The target is a DUF222 domain-containing protein from Mycobacteriaceae.

Target sequence, possibly a single domain of the protein: MKSMSRLARHAHPASPTYLLTDRLHRERTVRVTADEITATVSTWLAPLEVQTPLVDELCRSIQDGAWSQAHAIADMLSLDVTVAA

Starting antibody Fv, numbered sequentially along each chain: VH: EVQLLESGGGLVQPGGSLRLSCAASGFTFSNYAMSWVRQAPGKGLEWVSSINYRGTSTYYADSVKGRFTISRDNSKNTLYLQMNSLRAEDTAVYYCARGKRSIALDYEEDPVWGQGTTVTVSS VL: QAVLTQPASLSASPGASASLTCTLRSGINVGDKNIYWYQQKPGSPPQYLLRYYDDEYKQQGSGVPSRFSGSKDASANAGILLISGLQSEDEADYYCMISQSYIWVFGGGTKLTVL

Modelled complex:
């Protein structure tokens, strides 16, 4: 193996991404950046006619790293959210 | 069995007032938005008013705004419509209707309507 | 311009199909709305039939026969109620409805005659 450890250790990080799963459609999992969370969740909630500040609060909680709150909100919205590798 | 039962209709003169009630049973009333819908004789359905599950947000059709007040008492499982300054065009059957469960994210619940109570506004 | 427009009347023969339309006014996209359908017979309250958003999000009312179905015509900006195998008891008034933020809007209704 070539020793490129300095370059490997300092590879530029991509923007954090997340896996969103819509529990109502078990095959609907998408990879999103934080900026895409609100639009994605809003699209999934449109058929359910849900209008709630919780979508913006979810996005903000994830961006702030407040994962206990983010998971509680996701559960209320019937979503799963995890950090993508 | 989910049921909605309206009461309080009757004959009233123009400018008068009535209070309609809707008794709910068979479901957790405090989890649902509620609405009033009316139908004038020989006419179509007209939405009148809605209230969210907590009673903190209320919505009115332009035709009743300022004259009608929707409210709820979750401890009594009862929805209300206070109707003031009644006019002949308010003559209708008034239906109580269960809206969607707030923050409820299933797609399987039917809308539920009562049998209606008749309001007649006549001199 | 009315928010929802329905033809005032429609006639069809027993055993045939009727296609009832509910057209949204310009500026409201049918693709963004659940279209609710109600049946009303003389002297009775309206009865919920079904709602349709798309093939993934649709719901048949309890006890409503499967010959009632919903769809959309995106090019016409319209919801569709299809009633197949028409029976005499299907003669009724039919209303469509949409909701937004707790506000409900009904169409004017279509009187279906089965002859």
């Amino acid at each position: 193996m070539k020793s490129m450890s300095r370059l490997a250790r300092h590879a530029h990080p991509a923007s954090p991404t997340y896996l969103l799963t819509d529990r109502l459609h078990r095959e609907r999992t998408v990879r999103v950046t934080a900026d895409e969370i609100t639009a994605t969740v809003s699209t999934w909630l449109a058929p359910l006619e849900v209008q709630t500040p919780l979508v913006d609060e979810l996005c903000r909680s994830i961006q702030d790293g407040a994962w206990s709150q983010a998971h509680a909100i996701a559960d209320m919205l019937s979503l799963d959210v995890t950090v993508a590798a | 069995e989910v049921q909605l039962l309206e009461s309080g209709g009757g004959l009233v003169q123009p400018g008068g007032s009535l209070r309609l009630s809707c008794a709910a049973s068979g479901f957790t009333f405090s989890n649902y938005a509620m609405s009033w819908v009316r139908q004038a004789p020989g006419k179509g359905l007209e939405w009148v008013s809605s209230i969210n599950y907590r009673g903190t947000s209320t919505y009115y059709a332009d035709s009743v705004k300022g004259r009608f007040t929707i409210s709820r008492d979750n401890s009594k499982n009862t929805l209300y419509l206070q109707m003031n300054s009644l006019r002949a065009e308010d003559t209708a059957v008034y239906y109580c209707a269960r809206g969607k469960r707030s923050i409820a994210l299933d797609y399987e619940e039917d809308p539920v309507w009562g049998q209606g109570t008749t309001v007649t506004v006549s001199s | 311009q009315a928010v929802l427009t329905q033809p005032a009347s429609l006639s069809a023969s027993p055993g045939a199909s009727a296609s009832l339309t509910c057209t949204l006014r310009s500026g409201i996209n049918v693709g963004d709305k659940n279209i609710y359908w109600y049946q009303q017979k003389p002297g009775s309250p309206p009865q919920y039939l079904l709602r349709y958003y798309d093939d993934e999000y649709k719901q048949q009312g309890s006890g409503v026969p499967s010959r009632f179905s919903g769809s959309k015509d995106a090019s016409a900006n319209a919801g569709i109620l299809l009633i197949s195998g028409l029976q005499s008891e299907d003669e009724a008034d039919y209303y469509c409805m949409i909701s937004q933020s707790y506000i409900w809007v009904f169409g004017g209704g279509t009187k279906l005659t089965v002859l």

Every structure and binding outcome here comes from prediction, and none has been measured.

The mutant with heavy-chain K to P at position 100 should bind the target less avidly than its parent, the starting design. The lysine hydrogen-bonds to the backbone of target L48 and rests against target E49. Proline cannot donate that bond and restricts the loop, which may explain why the mutant has no reliable placement. The parent stays.

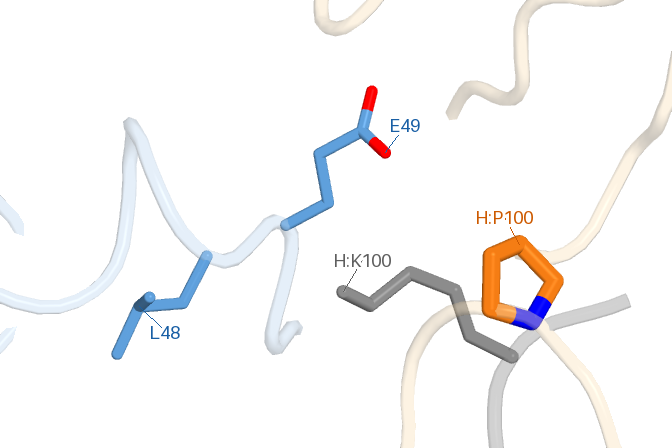
Heavy-chain K to P at position 100, with the old side chain in gray, the new one in orange, and target L48 and E49 in blue. Here and below, any dashes link polar atoms that lie close in one sampled model; only those that persist from model to model count as bonds in the text.

The binder is altered by heavy-chain L to G at position 105, light-chain N to S at position 34 and light-chain E to S at position 56. Its predicted grip is thereby loosened. In the parent, the leucine lies against target L48, V50 and L77, the asparagine hydrogen-bonds to target E49 and the P47 backbone, and the glutamate touches target H25. Shorter side chains plausibly give up these contacts, but the mutant's pose is uncertain and no single replacement can be blamed.

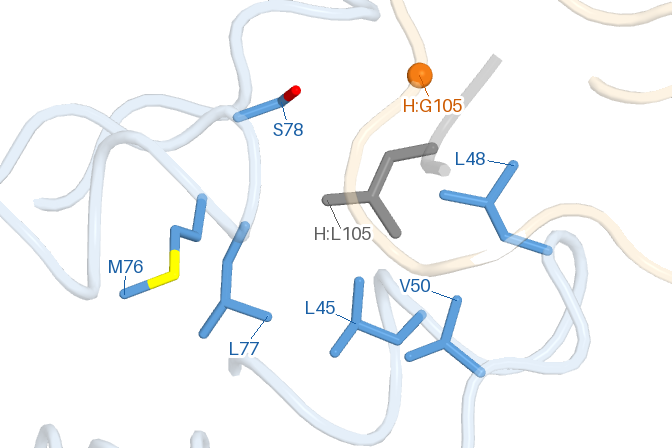
Heavy-chain L to G at position 105, overlaid on the parent's pose near target L48, V50 and L77.

In silico, the affinity of the mutant with heavy-chain I to T at position 103 and L to G at position 105 declines relative to the parent. The isoleucine only grazes target L54 and M76, so losing the leucine's nonpolar packing seems the likelier cost. There is no dependable model of the complex to confirm this.

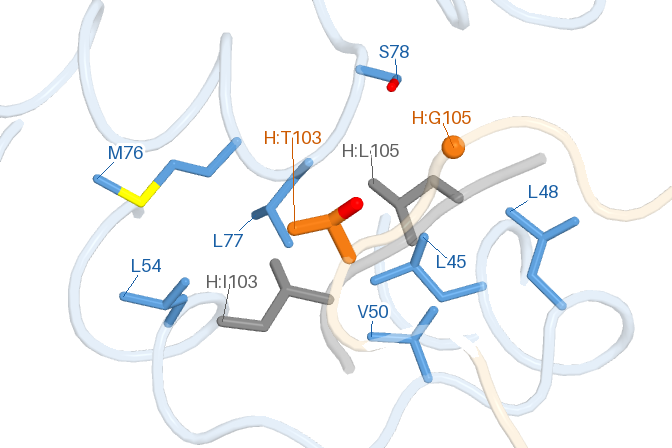
Heavy-chain I to T at position 103 and L to G at position 105, with target L48, V50, L54, M76 and L77.

Pairing heavy-chain Y to V at position 107 with light-chain N to H at position 34 is predicted to be unfavorable. The tyrosine covers target P47 and L48, next to the asparagine's hydrogen bonds. Valine has less reach and histidine positions its polar atoms differently, so either could spoil the fit, though the new contacts remain unresolved.

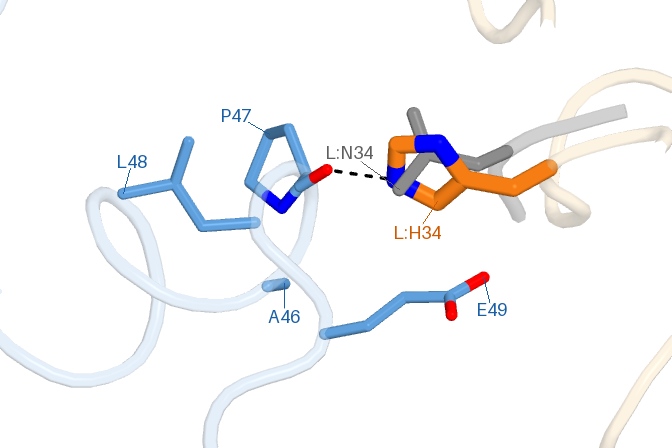
Light-chain N to H at position 34, beside target A46, P47, L48 and E49.

Next come heavy-chain I to T at position 103 and light-chain S to Y at position 99. Predicted affinity improves. The threonine settles against target M76, while the tyrosine trades serine's hydrogen bond to target E49 for packing on that residue.

The whole pose also shifts. Heavy-chain R101 now forms backbone-to-backbone hydrogen bonds with target E49 and Q51, and heavy-chain K100 bonds to target Q51. These gains appear to outweigh the contacts lost between heavy-chain L105 and target L77, heavy-chain Y107 and target P47, and light-chain Y36 and target E49. Both replacements pass into the new parent.

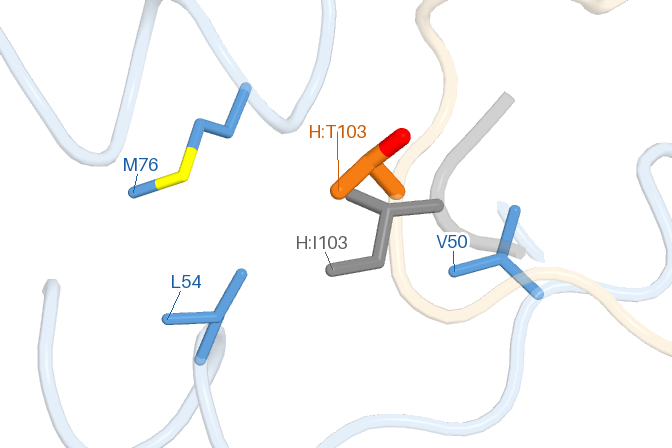
Heavy-chain I to T at position 103, near target V50, L54 and M76.

In silico, light-chain Y to I at position 57 with Y to H at position 102 should lower affinity sharply. Light-chain Y57 hydrogen-bonds to target H25 and lies across H25, P47 and L48, while light-chain Y102 leans on target Q51. Losing these broad rings may remove important support, although the mutant cannot be placed with confidence.

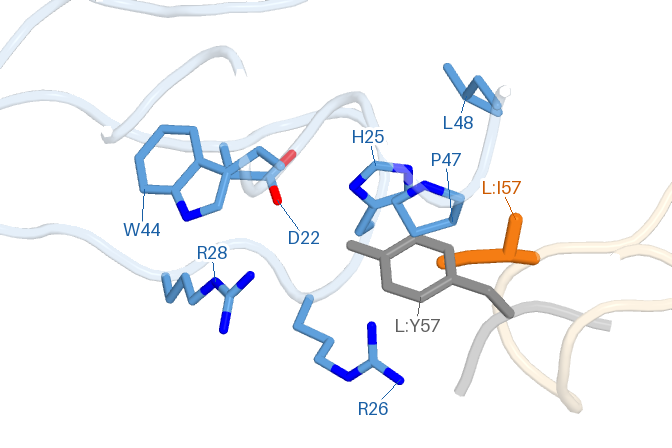
Light-chain Y to I at position 57, with target H25, P47 and L48 among the surrounding residues.

The mutant with heavy-chain K to P at position 100, A to P at position 104 and L to G at position 105 should bind more avidly than the parent. Heavy-chain P100 rests on target Q51, giving up lysine's salt bridge to E49 and hydrogen bond to Q51. The alanine had touched target L77 and used its backbone to bond with M76 and S78, whereas heavy-chain P104 nestles among target L24, V50 and L77. The glycine drops leucine's contact with target M76, and light-chain Y102 gains a hydrogen bond to the target Q51 backbone.

Heavy-chain P100 and G105 both appeared in earlier losing mutants, so context seems to matter. Perhaps P104 takes over the leucine's nonpolar role while glycine lets the loop bend to fit. All three are carried forward.

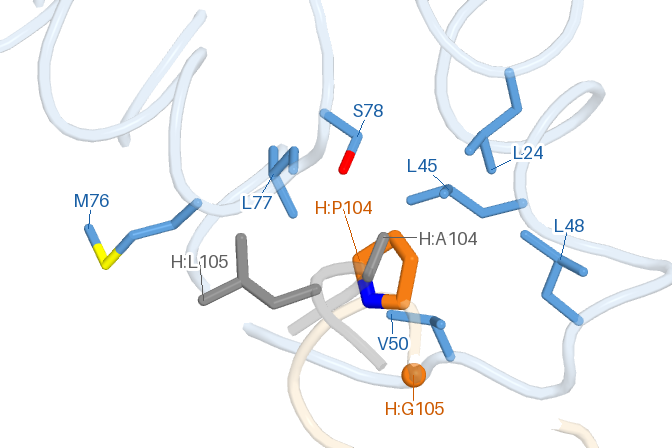
Heavy-chain A to P at position 104 and L to G at position 105, with target L24, V50, M76 and L77.

The binder is altered by heavy-chain T to S at position 103, and its modelled grip is greatly loosened. Threonine packs against target M76, whereas serine only brushes V50 and M76. The difference is one methyl group, which probably supplies packing or helps hold the loop's shape.

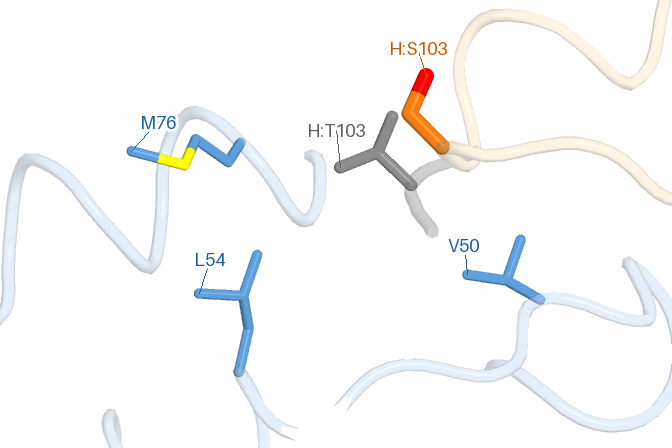
Heavy-chain T to S at position 103, near target V50, L54 and M76.

With heavy-chain R to W at position 101, heavy-chain E to K at position 108 and light-chain Y to W at position 53, computed affinity declines steeply. The arginine's backbone bonds to target E49 and Q51 give way to glancing contacts. Hydrogen bonds from heavy-chain S102 to target T52 and from light-chain Y102 to target Q51 also disappear. Heavy-chain position 108 makes no lasting contact either way, and both rings at light-chain position 53 cover target A46 and P47, so disturbed backbone pairing is the likeliest cause.

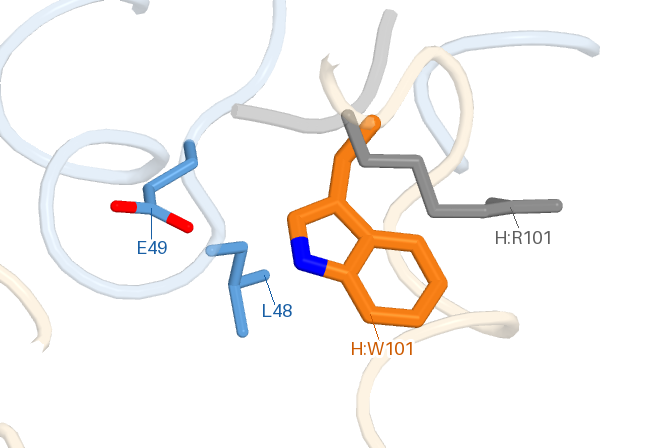
Heavy-chain R to W at position 101, beside target L48 and E49.

Together, light-chain Y to W at position 53, Y to L at position 57 and Y to K at position 99 have essentially no predicted effect on binding. Tryptophan preserves the packing on target A46 and P47. Leucine keeps target P47 but loses L48 and the bond to H25, while lysine adds a salt bridge to target E49.

Elsewhere, heavy-chain Y107 regains target P47, but heavy-chain R54 loses its salt bridge to target E57 and light-chain Y102 its bond to target Q51. Gains and losses seem to cancel, and the parent is retained.

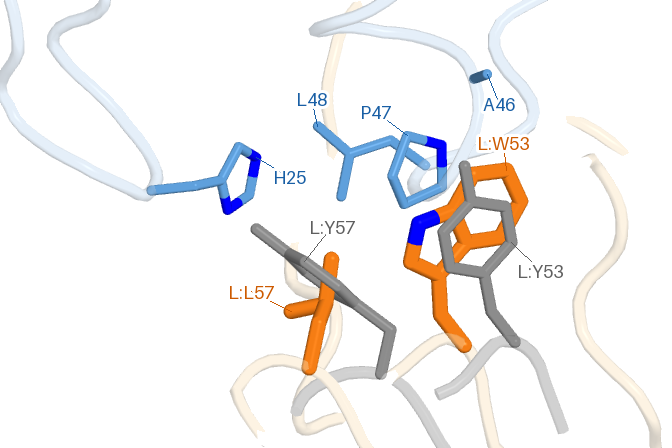
Light-chain Y to W at position 53 and Y to L at position 57, with target H25, A46, P47 and L48.

The next mutant carries heavy-chain P to I at position 104 and light-chain Y to K at position 99. Expected affinity worsens. Isoleucine keeps target V50 and L77 and exchanges L24 for L45 and L48. The lysine again forms a salt bridge with target E49, and heavy-chain Y107 reaches target P47. However, heavy-chain Y53, R54 and S102 lose their contacts with target P53, E57 and T52, respectively. A good local fit may thus come at a cost elsewhere.

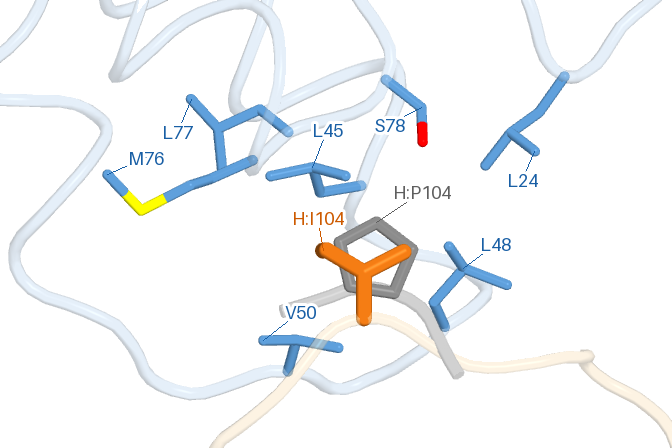
Heavy-chain P to I at position 104, among target L24, L45, L48, V50 and L77.

In silico, heavy-chain P to A at position 104 should lower affinity substantially. Proline's ring sits against target L24, V50 and L77, and with alanine no convincing pose emerges. This lone reversal shows that the current parent depends on the proline, probably for both packing and stiffness now that its neighbor is a flexible glycine.

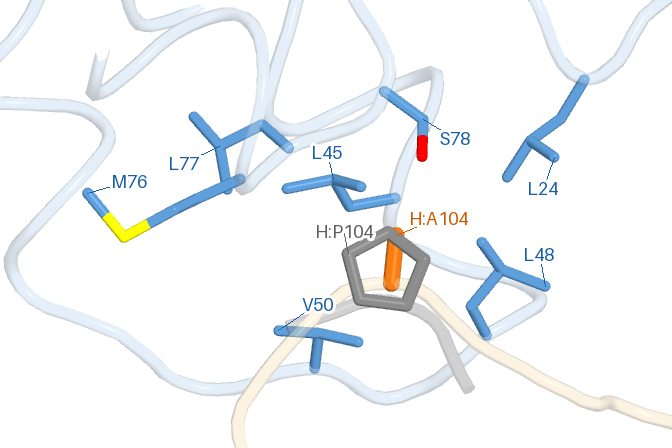
Heavy-chain P to A at position 104, near target L24, V50 and L77.

The mutant with heavy-chain P to L at position 104 and light-chain Y to R at position 53 should bind far less avidly than the parent. Leucine stays nonpolar but lacks proline's backbone constraint, and arginine puts a charge where a ring covered target A46 and P47. Either could be harmful, and the mutant's contacts are too uncertain to tell which.

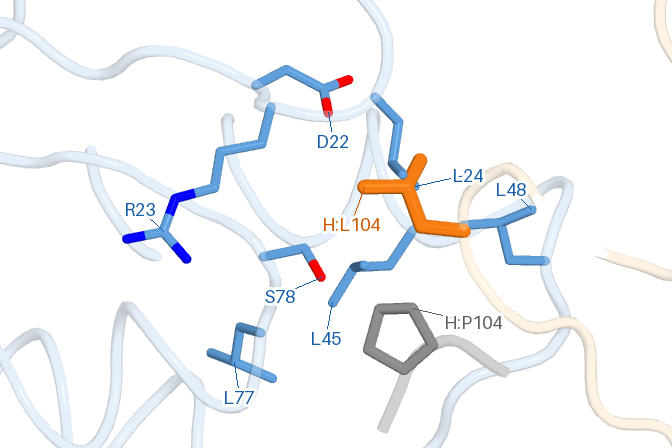
Heavy-chain P to L at position 104, overlaid on the parent's pose near target L24, L45, L48 and L77.

The binder is altered by light-chain W to A at position 104. Its predicted grip is thereby tightened. Neither side chain is in sustained contact with the target, and the only gain is that heavy-chain P100 now also touches target E49. Removing bulk may let nearby loops settle, but the contacts do not really explain the result. This mutant becomes the parent.

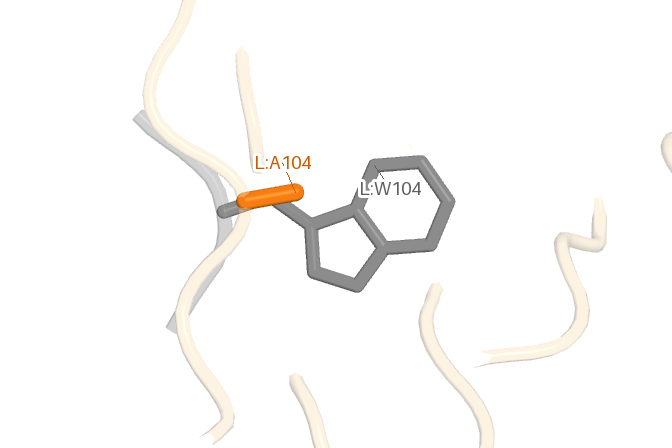
Light-chain W to A at position 104, with no target residue near enough to be drawn.

In silico, the affinity of the mutant with heavy-chain P to K at position 100 and light-chain D to G at position 32 falls below the parent's. Lysine keeps the packing on target E49 and Q51 and adds a salt bridge to E49, against which light-chain N34 now also packs. Light-chain position 32 only skims target A46 in either form, and heavy-chain Y53 loses target P53. That loss, or greater loop flexibility from either replacement, may outweigh the new charge pair.

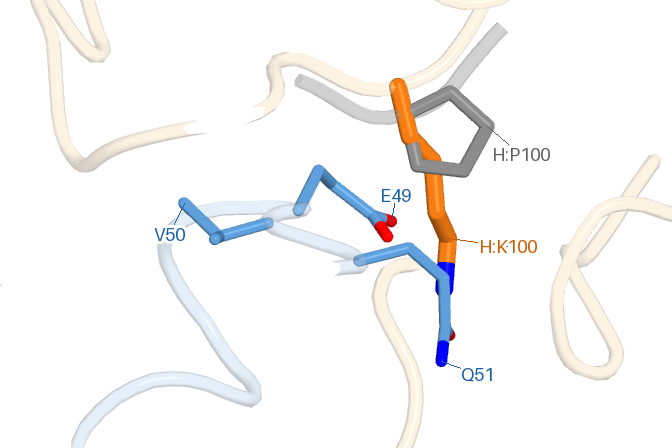
Heavy-chain P to K at position 100, beside target E49, V50 and Q51.

The best design therefore carries heavy-chain P100, T103, P104 and G105 with light-chain Y99 and A104. It is predicted to bind far better than the starting design, and its interface is modelled with moderate confidence.

Final sequence: VH: EVQLLESGGGLVQPGGSLRLSCAASGFTFSNYAMSWVRQAPGKGLEWVSSINYRGTSTYYADSVKGRFTISRDNSKNTLYLQMNSLRAEDTAVYYCARGPRSTPGDYEEDPVWGQGTTVTVSS VL: QAVLTQPASLSASPGASASLTCTLRSGINVGDKNIYWYQQKPGSPPQYLLRYYDDEYKQQGSGVPSRFSGSKDASANAGILLISGLQSEDEADYYCMIYQSYIAVFGGGTKLTVL

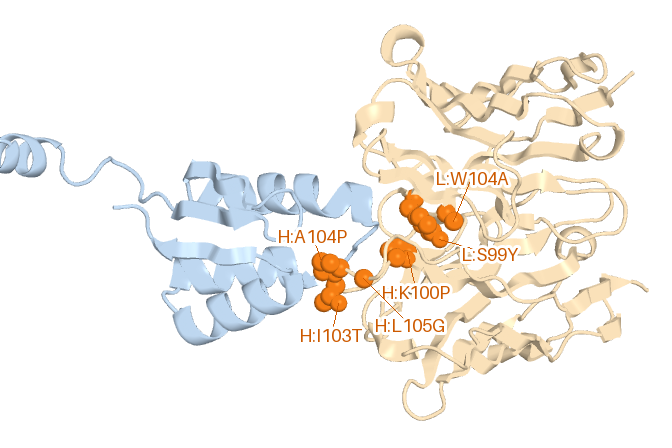
The final complex, with the target in pale blue, the binder in pale orange and the side chains that differ from the start as orange spheres.

The predictions favor a binder that follows the target's stretch from A46 to P53 and covers the adjoining nonpolar patch. In the third heavy-chain loop, R101 pairs its backbone with target E49 and Q51, and S102 makes a backbone hydrogen bond with target T52. The clearest side-chain preferences are threonine at heavy-chain position 103, against target M76, and proline at heavy-chain position 104, against target L24, L48, V50 and L77. Heavy-chain P100 and G105 belong to this combination but are not shown to help alone.

Around that loop, the models favor aromatic packing and well-placed polar groups. Light-chain Y53 and Y57 and heavy-chain Y107 together cover target H25 and A46 to L48. Light-chain N34 and Y36 hydrogen-bond to target E49, light-chain Y99 packs against it, and light-chain Y102 holds target Q51. Heavy-chain Y53 and R54 extend the interface to target P53 and E57, and at light-chain position 104 a small alanine is preferred to tryptophan.

The predictions argue against trimming heavy-chain T103, replacing heavy-chain P104 or disturbing the backbone pairing. They also give no reason to pursue a salt bridge to target E49 at the expense of other contacts, since no mutant that adds a lysine for that pairing is predicted to surpass its parent.